The target is an HTH merR-type domain-containing protein from Streptomyces.

Target sequence: MTHATDGSRRIGALARETGLSIRTLRYYDRLGLLTPSARTEGGHRCYDAGDVRRLHRVLALRSFGLPLARIRAVLDAEPDHDPAELIRRQLGVVEERLRQTAELRIRLLGVLGALDAAADGSTEALLDVIEEMTAVTRPLTPEQVAGLGEARRRWAESLGEEELRALHHRRAEIFATMGEDDRRRLTDRRRRALAQP

Starting minibinder sequence: GEEIKKLIKKLQKLPENEENVDYMQMILRQIVHLILEGEESGELNLKKKESKQILTESFIYMEIVGDPQFLKALFN

Folding the sequences together gives this model.
Amino acid sequence: MTHATDGSRRIGALARETGLSIRTLRYYDRLGLLTPSARTEGGHRCYDAGDVRRLHRVLALRSFGLPLARIRAVLDAEPDHDPAELIRRQLGVVEERLRQTAELRIRLLGVLGALDAAADGSTEALLDVIEEMTAVTRPLTPEQVAGLGEARRRWAESLGEEELRALHHRRAEIFATMGEDDRRRLTDRRRRALAQP
Amino acid sequence: GEEIKKLIKKLQKLPENEENVDYMQMILRQIVHLILEGEESGELNLKKKESKQILTESFIYMEIVGDPQFLKALFN
């Protein structure tokens, strides 16, 4: 190693500094994600300061769960590979997972409530409750949800004048029995729902 | 019809509190969906007056409790 310079590292040292395995660093080399800029006269991989800087960028982007091929394309400045767009896409993936998990939480809480009501049942009886509740809480597709609004509009159009008057009275009755906190929550939920893109 | 009535009974037994509001919305959406699916297929075993009343109550409650997905669909 007669041409080593300040900041150069062999693969073992780089692995220790970054917490990566030597196998992972060799894999990054095979992928063209991180190729050592030099080799010793014995043929051993040598990573210079620029290679270390690139590895830190790889690790930063990987910490967001991004695909390695996408990271390489961005770092190589390939056309149509914008780092900001990569992050926005990953945010979308994470946000969809959060939505799905929140919906699952709601379903689980509902099932737990039903199980509490049947707490003295046999294991088989409890499993029957779980099966029944799964069908009750099956999520609707986005298409089915969109259809609810259209169905309401068609239903409202089918109402005669007397029926509309009864509807308004019924709504007013429910709203009048609602507590002030519940009315405030309703207003806030409607405001948020209508403001979202 | 028997499935829809079971859902209505479950809805009526739920305590009205913040934790149950979203679960109530899931049940209400399912009720409306089953009525619509049964009407489209011709397999709805409910009288027209009965299904209309169930839809009325369901739409009122979904609007009052502020279901975000329903409100977006209604106003788009």

Every structure and outcome here is a computed prediction, and none is a laboratory measurement.

The first step, Met26Glu in the binder's second helix, comes out level with the starting design, which is kept. Methionine packs against target Glu103, Ile106 and Arg107, whereas glutamate only grazes Arg107 and Thr137. New contacts elsewhere, including a salt bridge from binder Lys13 to target Glu132, may offset the lost packing.

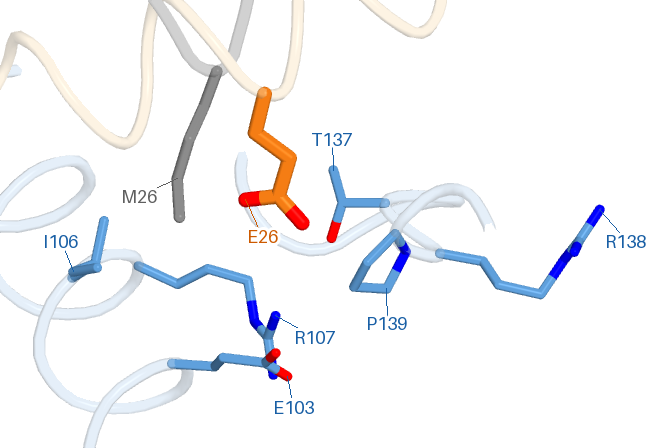
Met26Glu, with the old side chain in gray, the new one in orange, and target residues including Glu103, Ile106 and Arg107 in blue. Each close-up shows one of several predicted models, with close polar atoms joined by dashes; the text counts only contacts that most of the models share.

Lys10Asn in helix 1 and Tyr23Ser in helix 2 together make little difference to the prediction, and neither is kept. Position 10 gives up its salt bridge to target Glu132. The tyrosine's packing on target Gly110, Met133 and Thr137 gives way to a hydrogen bond from serine to the backbone of Ile106, which may partly compensate.

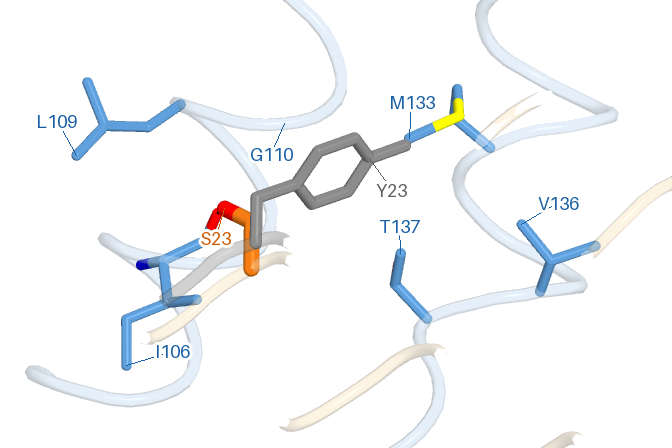
Tyr23Ser beside target Ile106, Gly110, Met133 and Thr137.

With Ala73Ile in helix 4, the calculation shows no clear preference, so alanine stays. A backbone hydrogen bond to target Arg153 is exchanged for packing of the larger side chain on Val145 and Gly149, apparently an even trade.

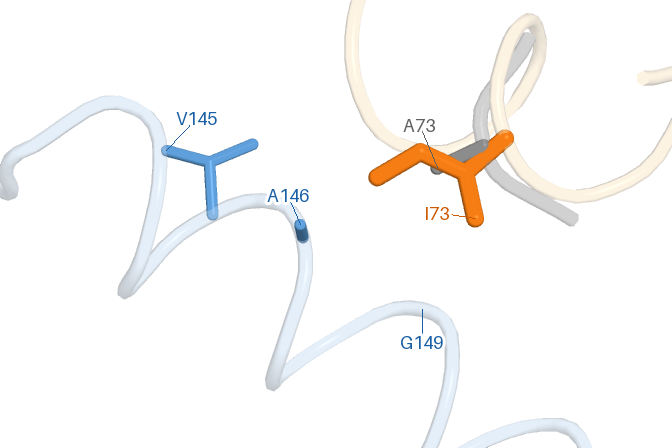
Ala73Ile with target Val145, Ala146 and Gly149.

Leu55Lys in helix 3 is strongly disfavored by the calculation and is dropped. Leucine only brushes target Trp155, yet the variant cannot be placed on the target with confidence. So light a contact does not explain the size of the effect, though a charge here might disturb the binder's own packing.

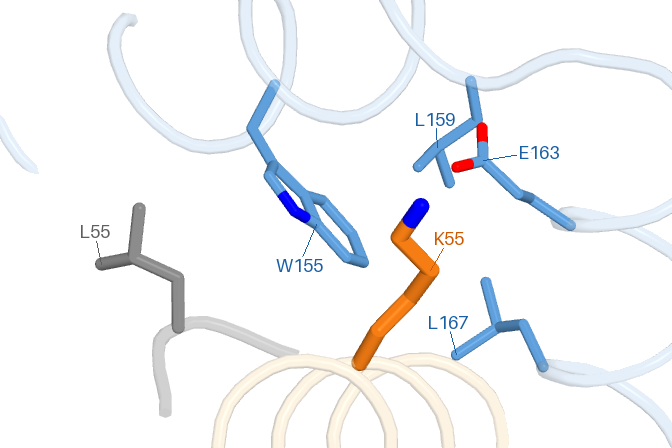
Leu55Lys laid onto the earlier pose, near target Trp155, Leu159, Glu163 and Leu167.

Arg29Val in helix 2 comes out ahead in the prediction and becomes the best design so far. Arginine lies against target Leu148, while valine lightly touches Thr137, Arg138 and Leu140 in a shifted pose. Binder Met26, Val32 and Leu36 gain packing on target Met133, Leu140 and Gln144, respectively, although binder Asp22 loses its salt bridge to target Arg189. Removing a long, charged side chain plausibly lets the helix settle against this largely nonpolar surface.

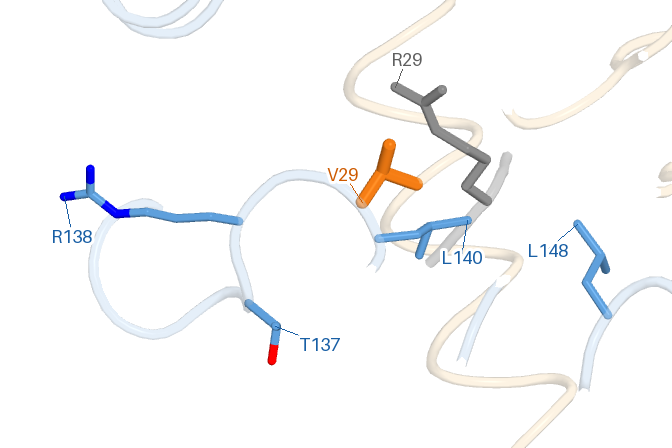
Arg29Val among target Thr137, Arg138, Leu140 and Leu148.

Gln69Asn in helix 4 roughly ties with the best design so far and is not carried forward. Glutamine packs on target Leu140 and hydrogen-bonds to its backbone. Asparagine, one carbon shorter, makes no lasting contact, which suggests that this link is dispensable.

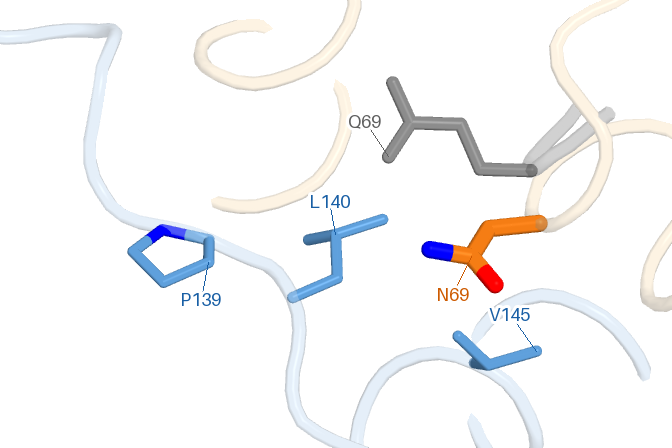
Gln69Asn near target Pro139, Leu140 and Val145.

The replacement Met62Val in helix 3 is neither favored nor disfavored, and methionine remains. The shorter valine loses the contact with target Leu148, while binder Ile60 picks up packing on target Ile174, possibly balancing the loss.

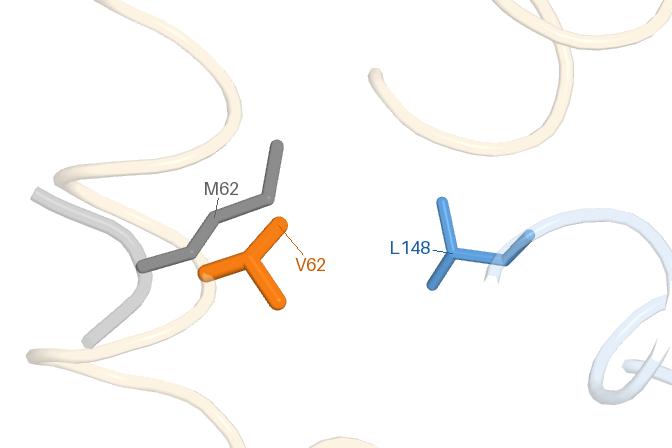
Met62Val and target Leu148.

Pairing Glu39Tyr in helix 2 with Phe59Met in helix 3 leaves the prediction about even, and the pair is set aside. Tyrosine forfeits a salt bridge to target Arg154, but still packs on Ala151 and adds a hydrogen bond to its backbone. Methionine keeps the phenylalanine's contacts with target Arg152 and Trp155, though not Leu148, so another large nonpolar side chain seems workable here.

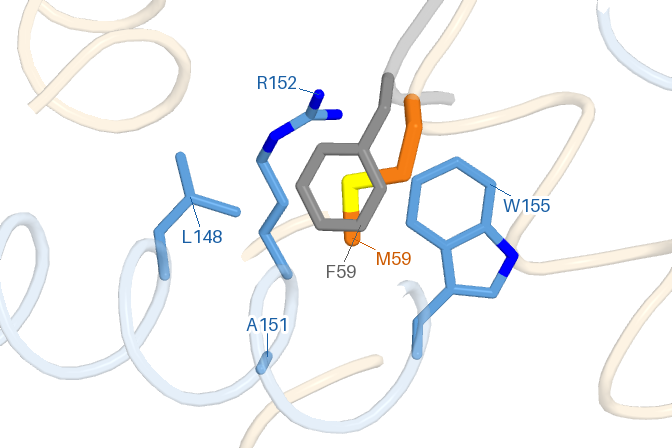
Phe59Met with target Leu148, Ala151, Arg152 and Trp155.

Met26Glu and Val32Ala, both in helix 2, come out far behind in the prediction and are discarded. In the best design so far, Met26 rests on target Ile106 and Met133, and Val32 on target Leu140 and Leu148. The variant has no reliable pose. Glutamate at 26 is tolerated in the starting design, so the cost may reflect its more nonpolar surroundings in the shifted pose, the smaller residue at 32, or both.

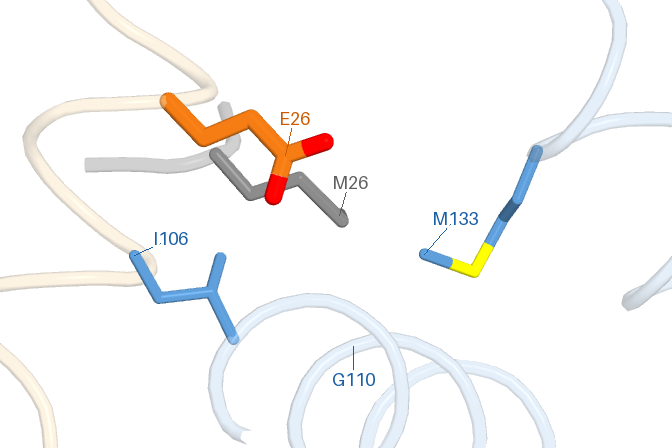
Met26Glu laid onto the earlier pose, with target Ile106, Gly110 and Met133.

Glu16Ile, in the loop after helix 1, combined with Val32Ala is favored by the calculation, and both join Arg29Val in the best design so far. Isoleucine packs on target Met178 as glutamate does, and is a more natural partner for that nonpolar side chain. Alanine retains the valine's contacts with target Leu140 and Leu148. Next to it, binder His33 gains packing on target Leu140 and a hydrogen bond to the backbone of Arg138, while binder Asp22 recovers its salt bridge to target Arg189. Neither replacement can be credited alone, but alanine at 32 is evidently acceptable with Met26 present.

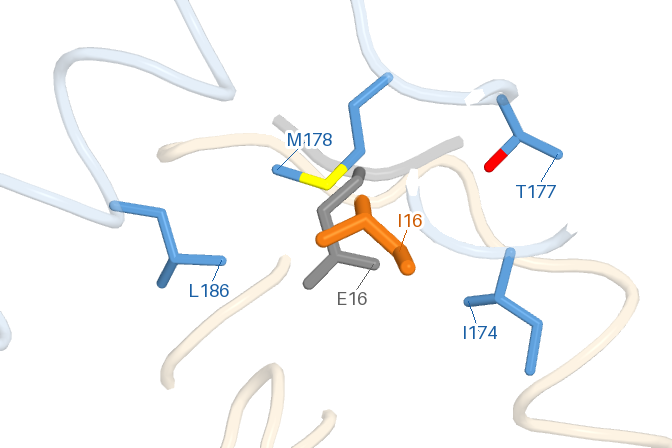
Glu16Ile beside target Ile174, Thr177, Met178 and Leu186.

Phe70Ile and Leu74Val in helix 4 come out on a par with the best design so far and are not adopted. Phenylalanine covers target Leu140, Val145 and Leu148, whereas isoleucine only skims the two leucines. Position 74 moves from target Leu148 to Arg152. Gains elsewhere, such as binder Phe59 against target Ala151, may make up for the smaller side chains.

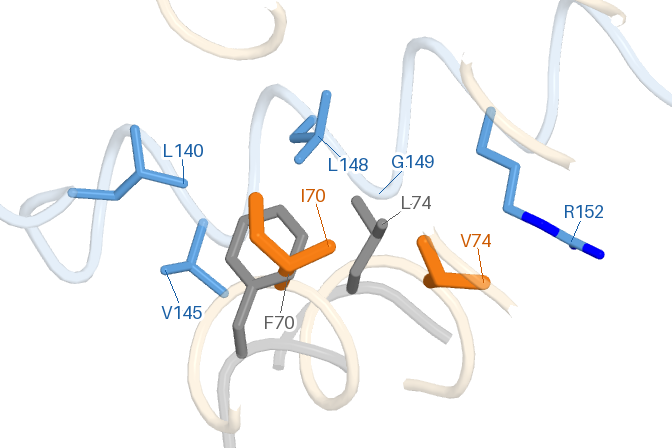
Phe70Ile and Leu74Val with target Leu140, Val145, Leu148 and Arg152.

For Tyr23Ile in helix 2, the prediction is essentially unchanged, and tyrosine is retained. Its packing on target Gly110 and Met133 gives way to a glancing contact with Gly113. As with serine at this position, the ring appears to be optional.

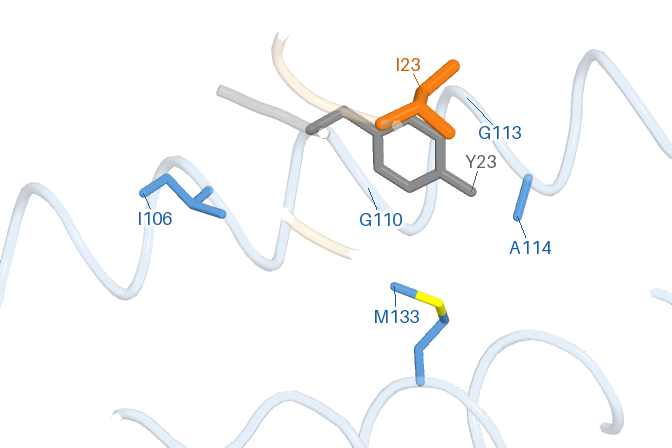
Tyr23Ile near target Gly110, Gly113 and Met133.

A step combining Asn20Ile in helix 2 with Leu74Asn in helix 4 is heavily disfavored, and neither is kept. Position 20 goes from grazing target Leu109 to packing on Ile130, and position 74 from target Leu148 to Arg152. The binder shifts, gaining contacts through helix 1 while its Ala32 leaves target Leu140 and Leu148. Valine at 74 makes the same switch of partner without penalty, so the likelier causes are asparagine's polarity or Ile20 favoring another pose.

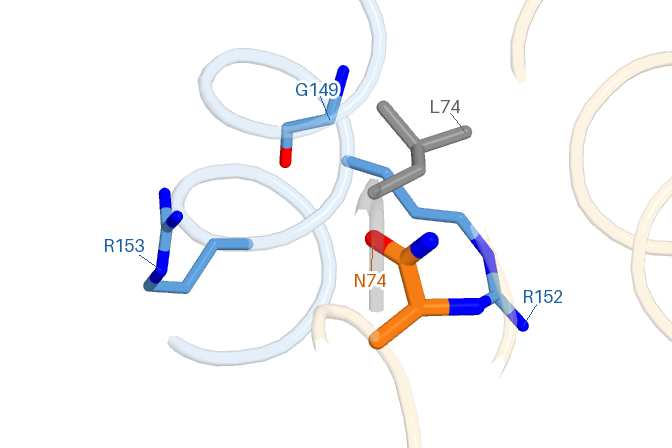
Leu74Asn, with the old binder laid onto the new pose, beside target Gly149, Arg152 and Arg153.

Asn20Met in helix 2 with Phe59Asp in helix 3 falls far behind in the prediction and is rejected. No dependable placement emerges for this variant. Binder Asn20 scarcely meets target Leu109, but Phe59 lies against target Leu148, Arg152 and Trp155. Putting a small, charged aspartate in place of that ring is the more probable cause, although the two replacements are not tested separately.

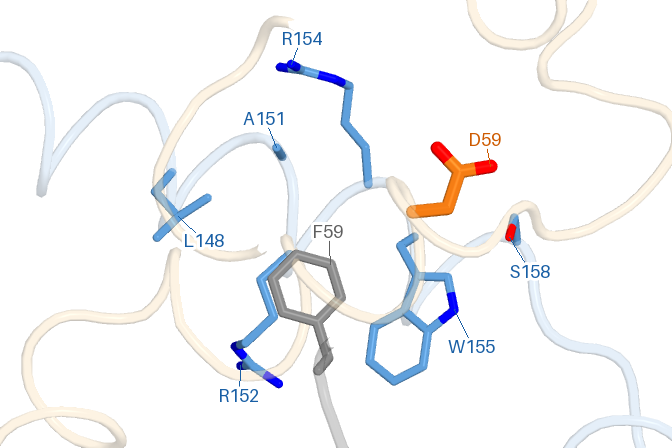
Phe59Asp laid onto the earlier pose, among target Leu148, Ala151, Arg152 and Trp155.

Thr56Met in helix 3 draws level with the best design so far, which stands. Threonine both packs on and hydrogen-bonds to target Trp155. Methionine loses the bond but keeps the packing and extends to target Leu167 and Arg170, seemingly a fair exchange.

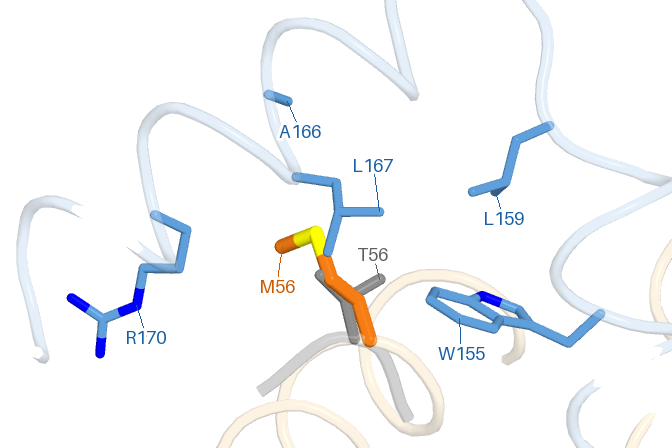
Thr56Met with target Trp155, Leu167 and Arg170.

Glu18Ile in the loop before helix 2 and Leu36Arg within that helix come out neither ahead nor behind, and are left out. Position 18 touches the target only lightly around Asp182 and Arg185 with either residue. Arginine loosens the leucine's packing on target Gln144, Gly147 and Leu148, perhaps offset by binder Leu71 settling on target Arg190 and Leu194.

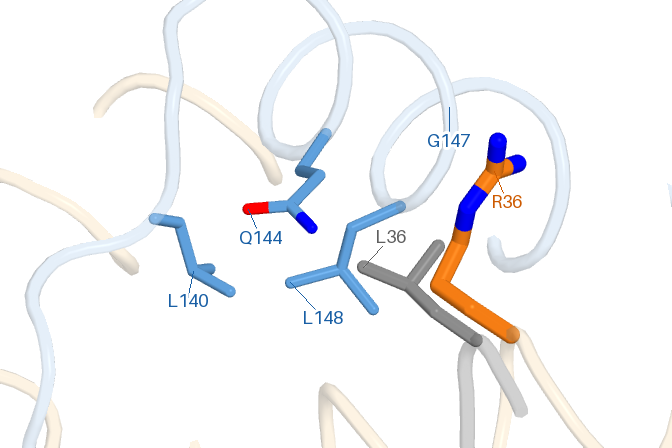
Leu36Arg near target Leu140, Gln144, Gly147 and Leu148.

The best design overall carries Glu16Ile, Arg29Val and Val32Ala. It comes out far ahead of the starting design, and its interface is predicted with confidence.

Final sequence: GEEIKKLIKKLQKLPINEENVDYMQMILVQIAHLILEGEESGELNLKKKESKQILTESFIYMEIVGDPQFLKALFN

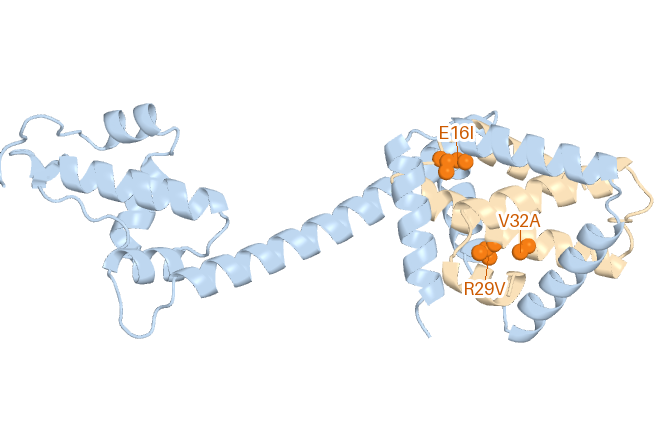
The whole final complex, with the target in pale blue, the binder in pale orange and the side chains that differ from the start as orange spheres.

The predictions favor a binder that covers target Leu140, Leu148 and Trp155 with nonpolar side chains from helices 2 and 3. Binder Ala32, Ile35, Leu36, Leu55, Phe59 and Met62 supply that surface, supported by Phe70 and Leu74 in helix 4. Valine is preferred to arginine at 29, alanine suffices at 32, and 59 suits a large nonpolar residue such as phenylalanine or methionine. Beyond this patch, binder Met26 meets target Met133, binder Ile16 meets target Met178, and binder Ile60, Tyr61 and Ile64 gather around target Ile174.

Charge is accommodated where it has a partner: binder Asp22, Glu39, Lys52, Glu57 and Glu63 form predicted salt bridges with target Arg189, Arg154, Glu163, Arg170 and Arg171, respectively. Binder positions 23, 56, 62, 69 and 73 tolerate the replacements tried. The calculations argue most directly against lysine at 55. With less certainty, because they come paired with other replacements, they also argue against aspartate at 59, asparagine at 74, large nonpolar residues at 20, and glutamate at 26 alongside alanine at 32.